Mutating a nanobody against a HicB family antitoxin

A lone tyrosine stood out at the binding site on the target, a bacterial HicB family antitoxin from a toxin-antitoxin system. It sat on a helix, in a site that also took in strands and loops.

Target sequence: MLKYKEYIGNNIEYDAEGKIFTGEVLGLRTVLTFQGRTPEEVETSFKETIDLYIEMCKQDDVSPERPYSGKFNVRIPPELHREIALQASAEKMSINDWAIKAFEKAVQ

Starting binder, a nanobody of 125 residues: QVQLVESGGGLVQPGGSLRLSCAASGFTFSTYSMNWVRQPPGKGLEWVSDISSSDDSTTYADSVEGRFTIIRDNDKKMVYLQMTSLKTEDTAVYYCARGLRTKKGDYYNRVVFYEGQGTQVTVSS

This is the structural model for those sequences.
Amino acid sequence: MLKYKEYIGNNIEYDAEGKIFTGEVLGLRTVLTFQGRTPEEVETSFKETIDLYIEMCKQDDVSPERPYSGKFNVRIPPELHREIALQASAEKMSINDWAIKAFEKAVQ
Amino acid sequence: QVQLVESGGGLVQPGGSLRLSCAASGFTFSTYSMNWVRQPPGKGLEWVSDISSSDDSTTYADSVEGRFTIIRDNDKKMVYLQMTSLKTEDTAVYYCARGLRTKKGDYYNRVVFYEGQGTQVTVSS
Repeated sequence: MLKYKEYIGNNIEYDAEGKIFTGEVLGLRTVLTFQGRTPEEVETSFKETIDLYIEMCKQDDVSPERPYSGKFNVRIPPELHREIALQASAEKMSINDWAIKAFEKAVQ
Repeated sequence: QVQLVESGGGLVQPGGSLRLSCAASGFTFSTYSMNWVRQPPGKGLEWVSDISSSDDSTTYADSVEGRFTIIRDNDKKMVYLQMTSLKTEDTAVYYCARGLRTKKGDYYNRVVFYEGQGTQVTVSS
């Protein structure tokens, strides 16, 4: 996990075709990716990508997007989805409220 | 306000052709690279192609090279994706996106913003 300013870089994977590591900035709707062949290159690319993003926002006279808007999408197995729906219903809460409680418990 | 409006999607048979369009407004079009990205059903975003702001040079994902052509018109602030020899695996929502491309040795770092609704392309018998 990489950190620079208020941004987080993660999901670093090896791309065997390009023989290169790739990563992405988390918590944004904007897609920011970075690449490197060594740990040092990955870190440098991460920081440069963020600085470029901020500069582009400045040129457009918009504020850079803050990570962690509170919205994100997940894909889960259908069986898990059903179990969550049943548990939420039994507790008379929405799936969203159920998930919030589960996330709060997991990040303690 | 930045706007990117994609159009031209539709249903087409394998082997067919389709031309996607993207109308851009609200930013200095000529300073950004323009990109097409797509989201196949049940999958994440997949970069397809870009075209440079400075010299109109193009790059393509291996899966579409030779079949897709990206074109930009700076006067009209338009980007196009000419698709030919379409395959079922090309089925996706296609998004137009602005960005910057920075060459680092043998690879590129890209900042890609997508702000449009996308256009659905379905390739099916």

All structures and binding outcomes here were computed, and none was measured in an experiment. Numbering is sequential along each chain and follows no antibody scheme. A script made each mutant from the running best, at first the starting nanobody, which could not be placed reliably on the target.

The first mutation, L100F, put an aromatic ring in the binder's long third loop, where the leucine had no assignable contacts. With it applied, predicted binding stayed about flat, and the starting design was retained. The mutant also lacked a reliable pose, so it revealed little about this position.

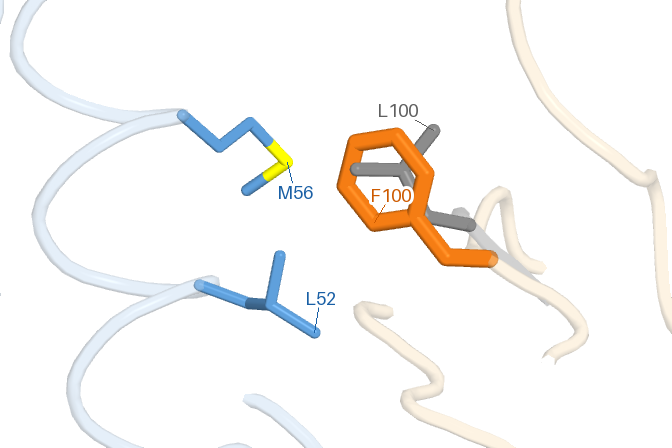
L100F near target L52 and M56, with the old side chain gray, the new one orange and target residues blue. Here and below, any dashes link polar atoms that lie close in one sampled model; the description keeps to bonds found in a majority of the models.

V111I lengthened another residue of that loop, also without known partners, by one carbon. Set against the running best, its predicted binding was superior, and it was kept. A definite pose emerged, with the isoleucine against target L32, T49, L52 and Y53. The extra carbon probably helped fill a largely hydrophobic pocket between strand and helix.

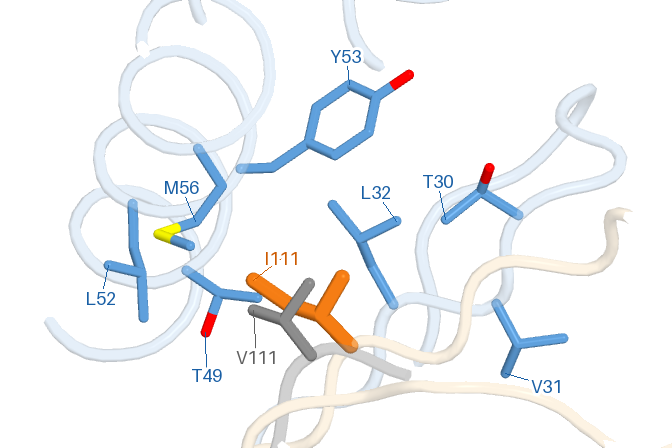
V111I among target L32, T49, L52 and Y53.

I111W put the largest side chain in place of that pocket isoleucine. This mutant was expected to bind far less tightly than the running best. No dependable pose remained, suggesting that the pocket had no room for an indole ring.

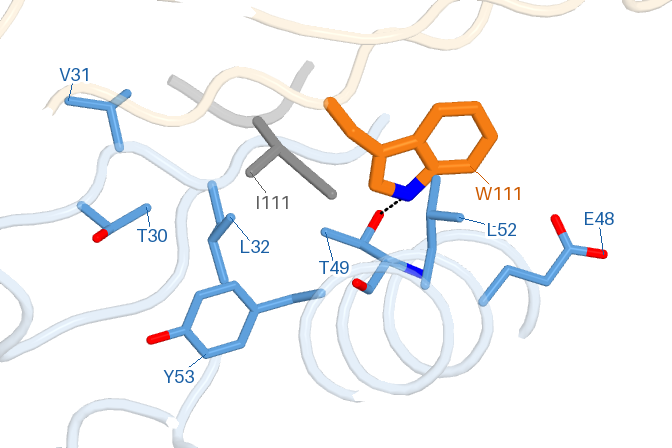
I111W among target L32, T49, L52 and Y53.

R110Y replaced an arginine whose backbone hydrogen-bonded to the backbone of target T33. Placed in the running best, it shifted predicted binding unfavorably, and the pose became uncertain. Tyrosine can make the same backbone bond, so that contact did not explain the loss.

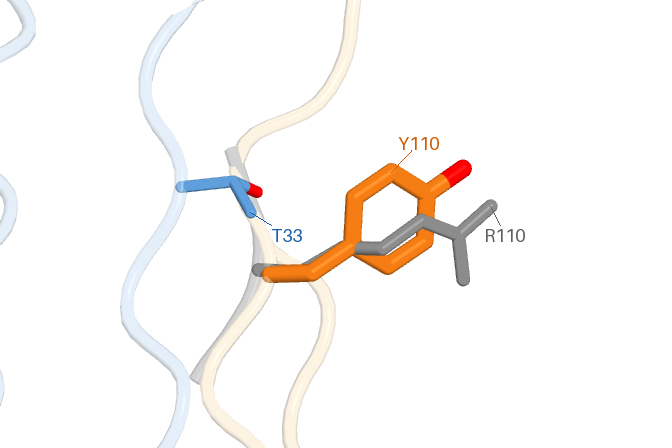
R110Y beside target T33.

Next, D106E lengthened an aspartate that formed a salt bridge with target R37. The predicted outcome was a decline in binding, with no settled pose. Since the charge was preserved, the reach or flexibility of the side chain may have mattered.

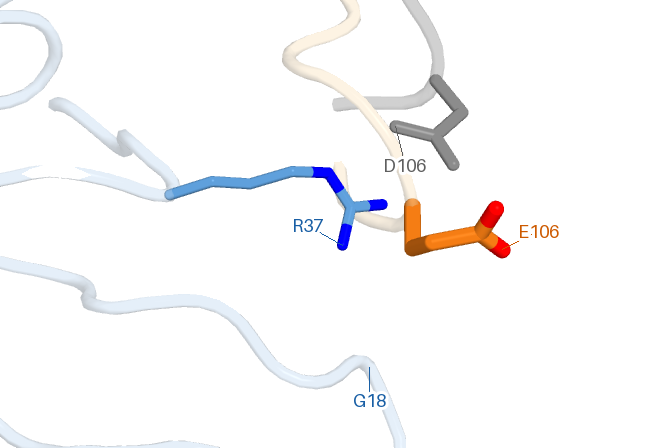
D106E laid onto the earlier pose, near target G18 and R37.

Y32G, R98K and F113Y came together. Binder Y32 had touched target M56 and hydrogen-bonded to target D60, the arginine had formed a salt bridge with that same aspartate, and the phenylalanine had rested on target T30 and Y53. The modelled interface was likely worse than that of the running best. The mutant could not be placed reliably, and no single mutation could be blamed.

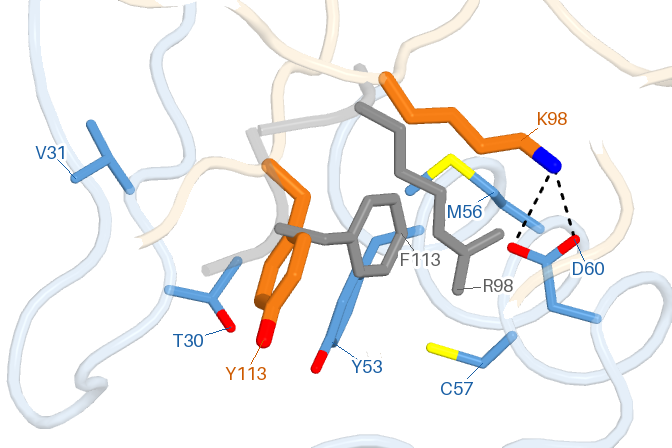
F113Y and R98K near target T30, Y53, M56 and D60.

L100K exchanged a leucine lying against target L52 and M56 for lysine. When it was applied, predicted binding went up, and the mutant became the running best. Lysine kept both contacts, presumably through its hydrocarbon stem, while binder Y107 gained one with target E41. A positive tip may have suited this acidic helix, although the lysine formed no salt bridge.

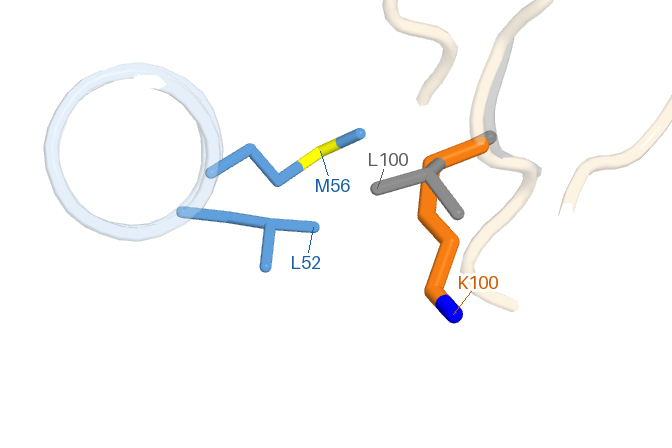
L100K beside target L52 and M56.

Y32F, R98N and I111Y altered both of the binder's partners for target D60, along with the pocket isoleucine. Compared with the running best, computed binding was far inferior, and no clear pose survived. Crowding of the pocket would fit the earlier tryptophan result, but losing the bonds to the aspartate could also have contributed.

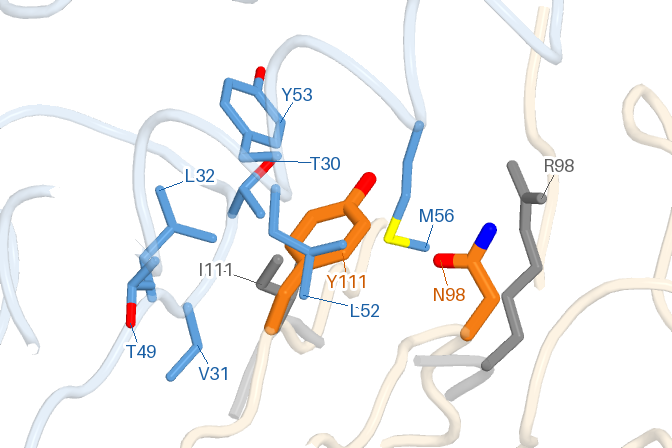
I111Y and R98N with target L32, T49, Y53 and M56.

D106K reversed the charge of the residue paired with target R37. The mutant was predicted to bind less tightly than the running best. Lysine found no steady partner, and binder Y107 lost target E41, although binder R110 gained a backbone hydrogen bond to target T33. The missing salt bridge was the likely cost.

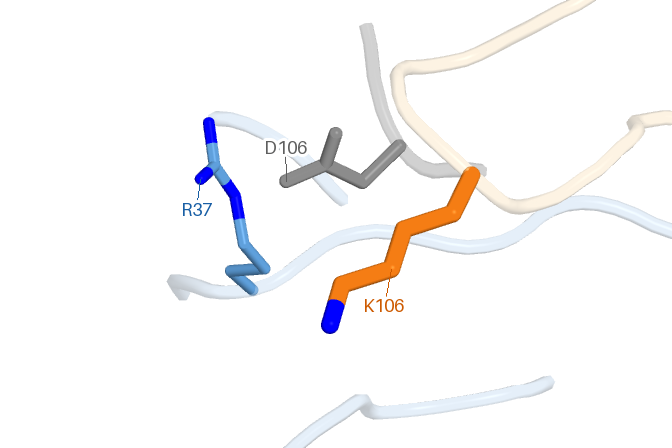
D106K near target R37.

I111G removed the side chain nestled among target L32, T49, L52 and Y53. In the running best, it shifted predicted binding sharply for the worse and left the pose unresolved. Glycine probably emptied the pocket and loosened the loop, so too little bulk seemed harmful here, as too much had been.

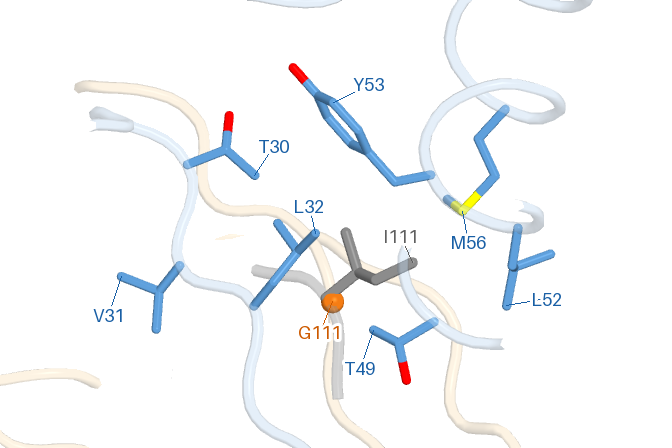
I111G laid onto the earlier pose, among target L32, T49, L52 and Y53.

The next mutant combined Y32R, Y107Q and N109Y. Binder Y32 had contacted target M56 and D60, and binder Y107 had covered target I20, Q35, G36 and E41. The asparagine had touched target F34 and S45 while hydrogen-bonding to T49 and the Q35 backbone. The outcome was a steep decline in predicted binding. No trustworthy pose remained, and the three effects could not be separated.

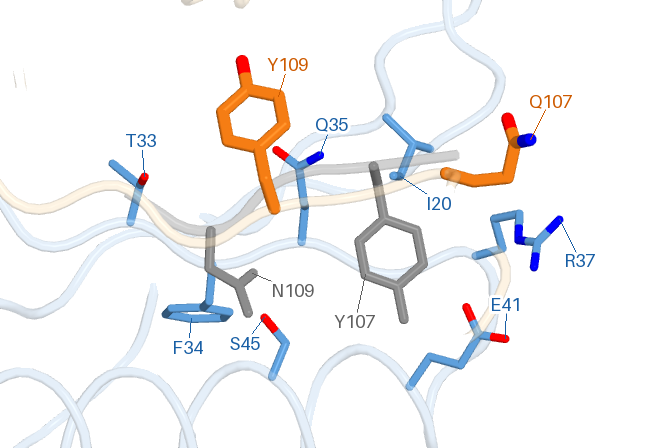
Y107Q and N109Y near target I20, F34, Q35, E41 and S45.

R110F replaced the arginine whose backbone paired with target T33. The predicted interface was likely far worse than that of the running best. The backbone bond persisted, and binder N109 gained a hydrogen bond to target S45, but binder Y32 lost its bond to target D60. Both aromatic replacements had now fared poorly, perhaps through an indirect effect on loop shape.

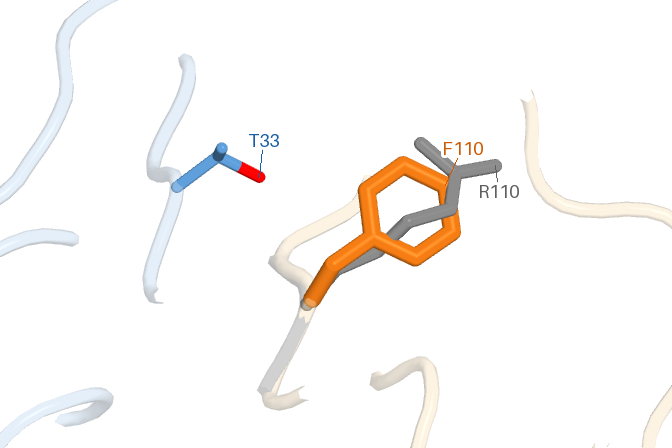
R110F beside target T33.

Y107T shrank the tyrosine lying over target I20, Q35, G36 and E41. With this mutation, predicted binding rose, and it was carried forward. Threonine kept all those partners but E41, and binder I111 additionally reached target M56. A beta-branched residue favors an extended backbone, which may have helped the loop lie along the target's strand.

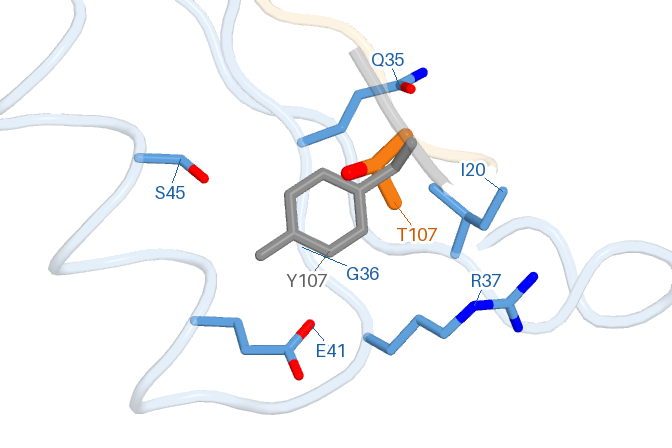
Y107T near target I20, Q35, G36 and E41.

T102I, F113M and Y114F were made together. The threonine had only grazed target L52, the phenylalanine had touched target T30, Y53 and M56, and the tyrosine had met target R29 through packing and a backbone hydrogen bond. Against the running best, modelled binding was superior, and all three were kept. Binder I102 now pressed on target L52, binder M113 on target Y53, and binder F114 on target R29 and V31. The backbone bond to R29 now came from binder G116. Better hydrophobic packing was a plausible reason, though no mutation could be credited alone.

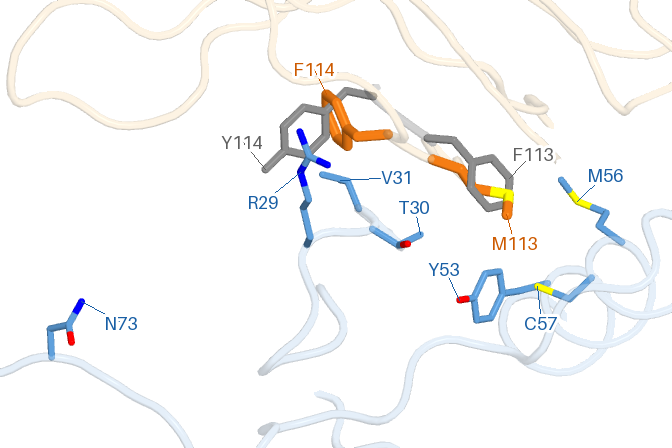
F113M and Y114F near target R29, V31 and Y53.

Y32F, D106E and N109W changed the binder's polar links to target D60, to R37, and to Q35 and T49, respectively. This mutant was expected to bind far less tightly than the running best. It had no reliable pose, possibly because several anchors were disturbed at once.

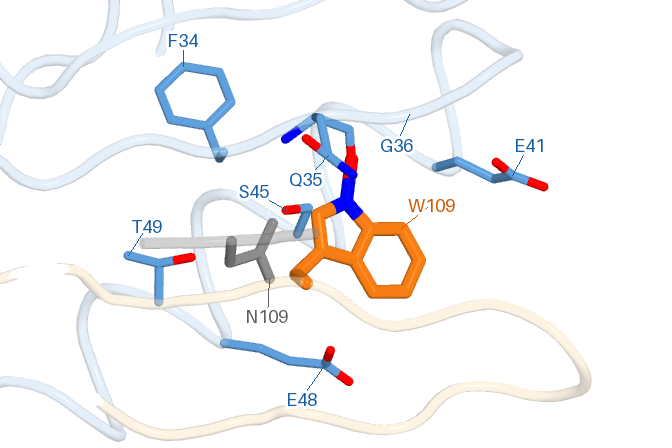
N109W near target F34, Q35, S45 and T49.

D106T put a neutral residue in place of the aspartate bridging to target R37. Introduced into the running best, it moved predicted binding unfavorably. Threonine made no lasting target contact. Together with the glutamate and lysine mutants, this suggested that the position needed both a negative charge and a short side chain.

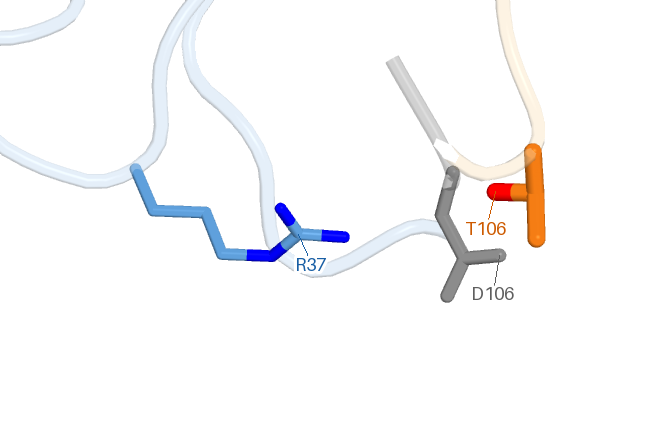
D106T near target R37.

N109W was then made alone, replacing the asparagine that touched target F34 and hydrogen-bonded to T49 and the Q35 backbone. The predicted result was a large decline in binding. The pose shifted, leaving tryptophan against target S45. Binder M113 gained target L32 and M56, but binder D106 lost its salt bridge and binder T107 lost target I20 and Q35. The bulky ring probably displaced the loop, and this mutation alone could have accounted for the decline of the earlier triple mutant that contained it.

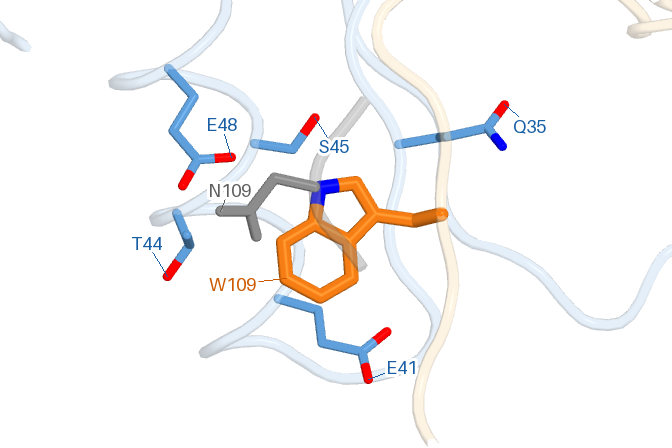
N109W near target Q35, E41 and S45, with the old binder laid onto the new pose.

K100P replaced the lysine, which by then touched only target M56. The computed interface was likely far worse than that of the running best, and the binder could not be positioned with confidence. Proline restricts the backbone and lacks an amide hydrogen, so it may have distorted a loop that accommodated both leucine and lysine.

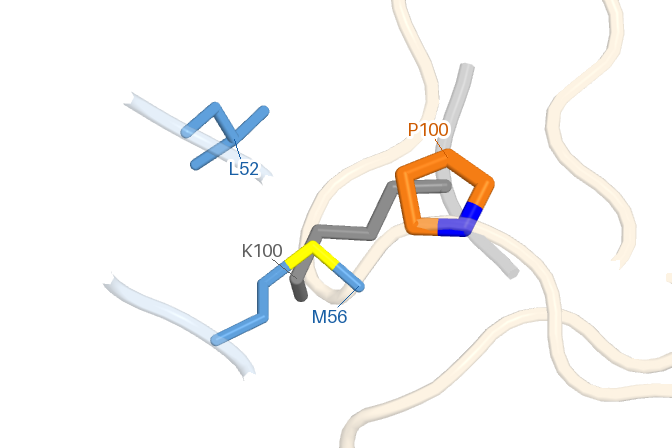
K100P laid onto the earlier pose, near target L52 and M56.

The best design overall carried L100K, T102I, Y107T, V111I, F113M and Y114F. Its predicted binding was far better than that of the start, and its interface was modelled with confidence.

Final sequence: QVQLVESGGGLVQPGGSLRLSCAASGFTFSTYSMNWVRQPPGKGLEWVSDISSSDDSTTYADSVEGRFTIIRDNDKKMVYLQMTSLKTEDTAVYYCARGKRIKKGDTYNRIVMFEGQGTQVTVSS

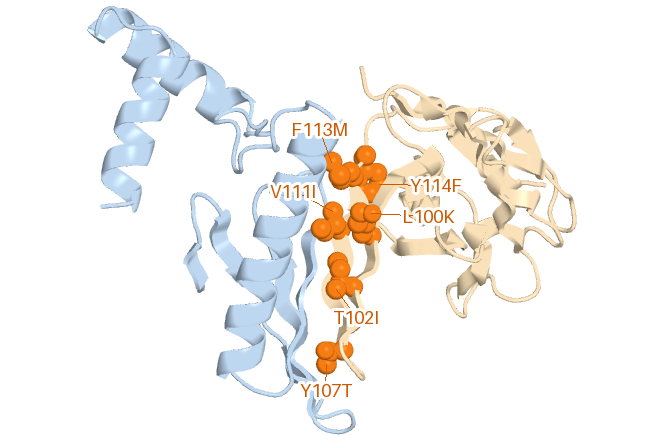
The final complex, with the target pale blue, the binder pale orange and side chains that differ from the start as orange spheres.

For this target, the predictions favored an extended binder loop whose backbone at 108, 110 and 112 hydrogen-bonded to target Q35, T33 and V31. Along that loop, they favored isoleucine at 111 for the pocket beside target Y53, asparagine at 109 for bonds to target Q35 and T49, and aspartate at 106 for target R37. Threonine was preferred to tyrosine at binder position 107, lysine to leucine at 100, and arginine to aromatic rings at 110.

Around this core, binder Y32 and R98 held target D60, binder K104 paired with target E48, and hydrophobic residues at binder positions 102, 113 and 114 added packing, although none of these was tested alone. The predictions argued against large rings or glycine at binder position 111, bulk at 109, a longer, neutral or positive side chain at 106, and proline at 100.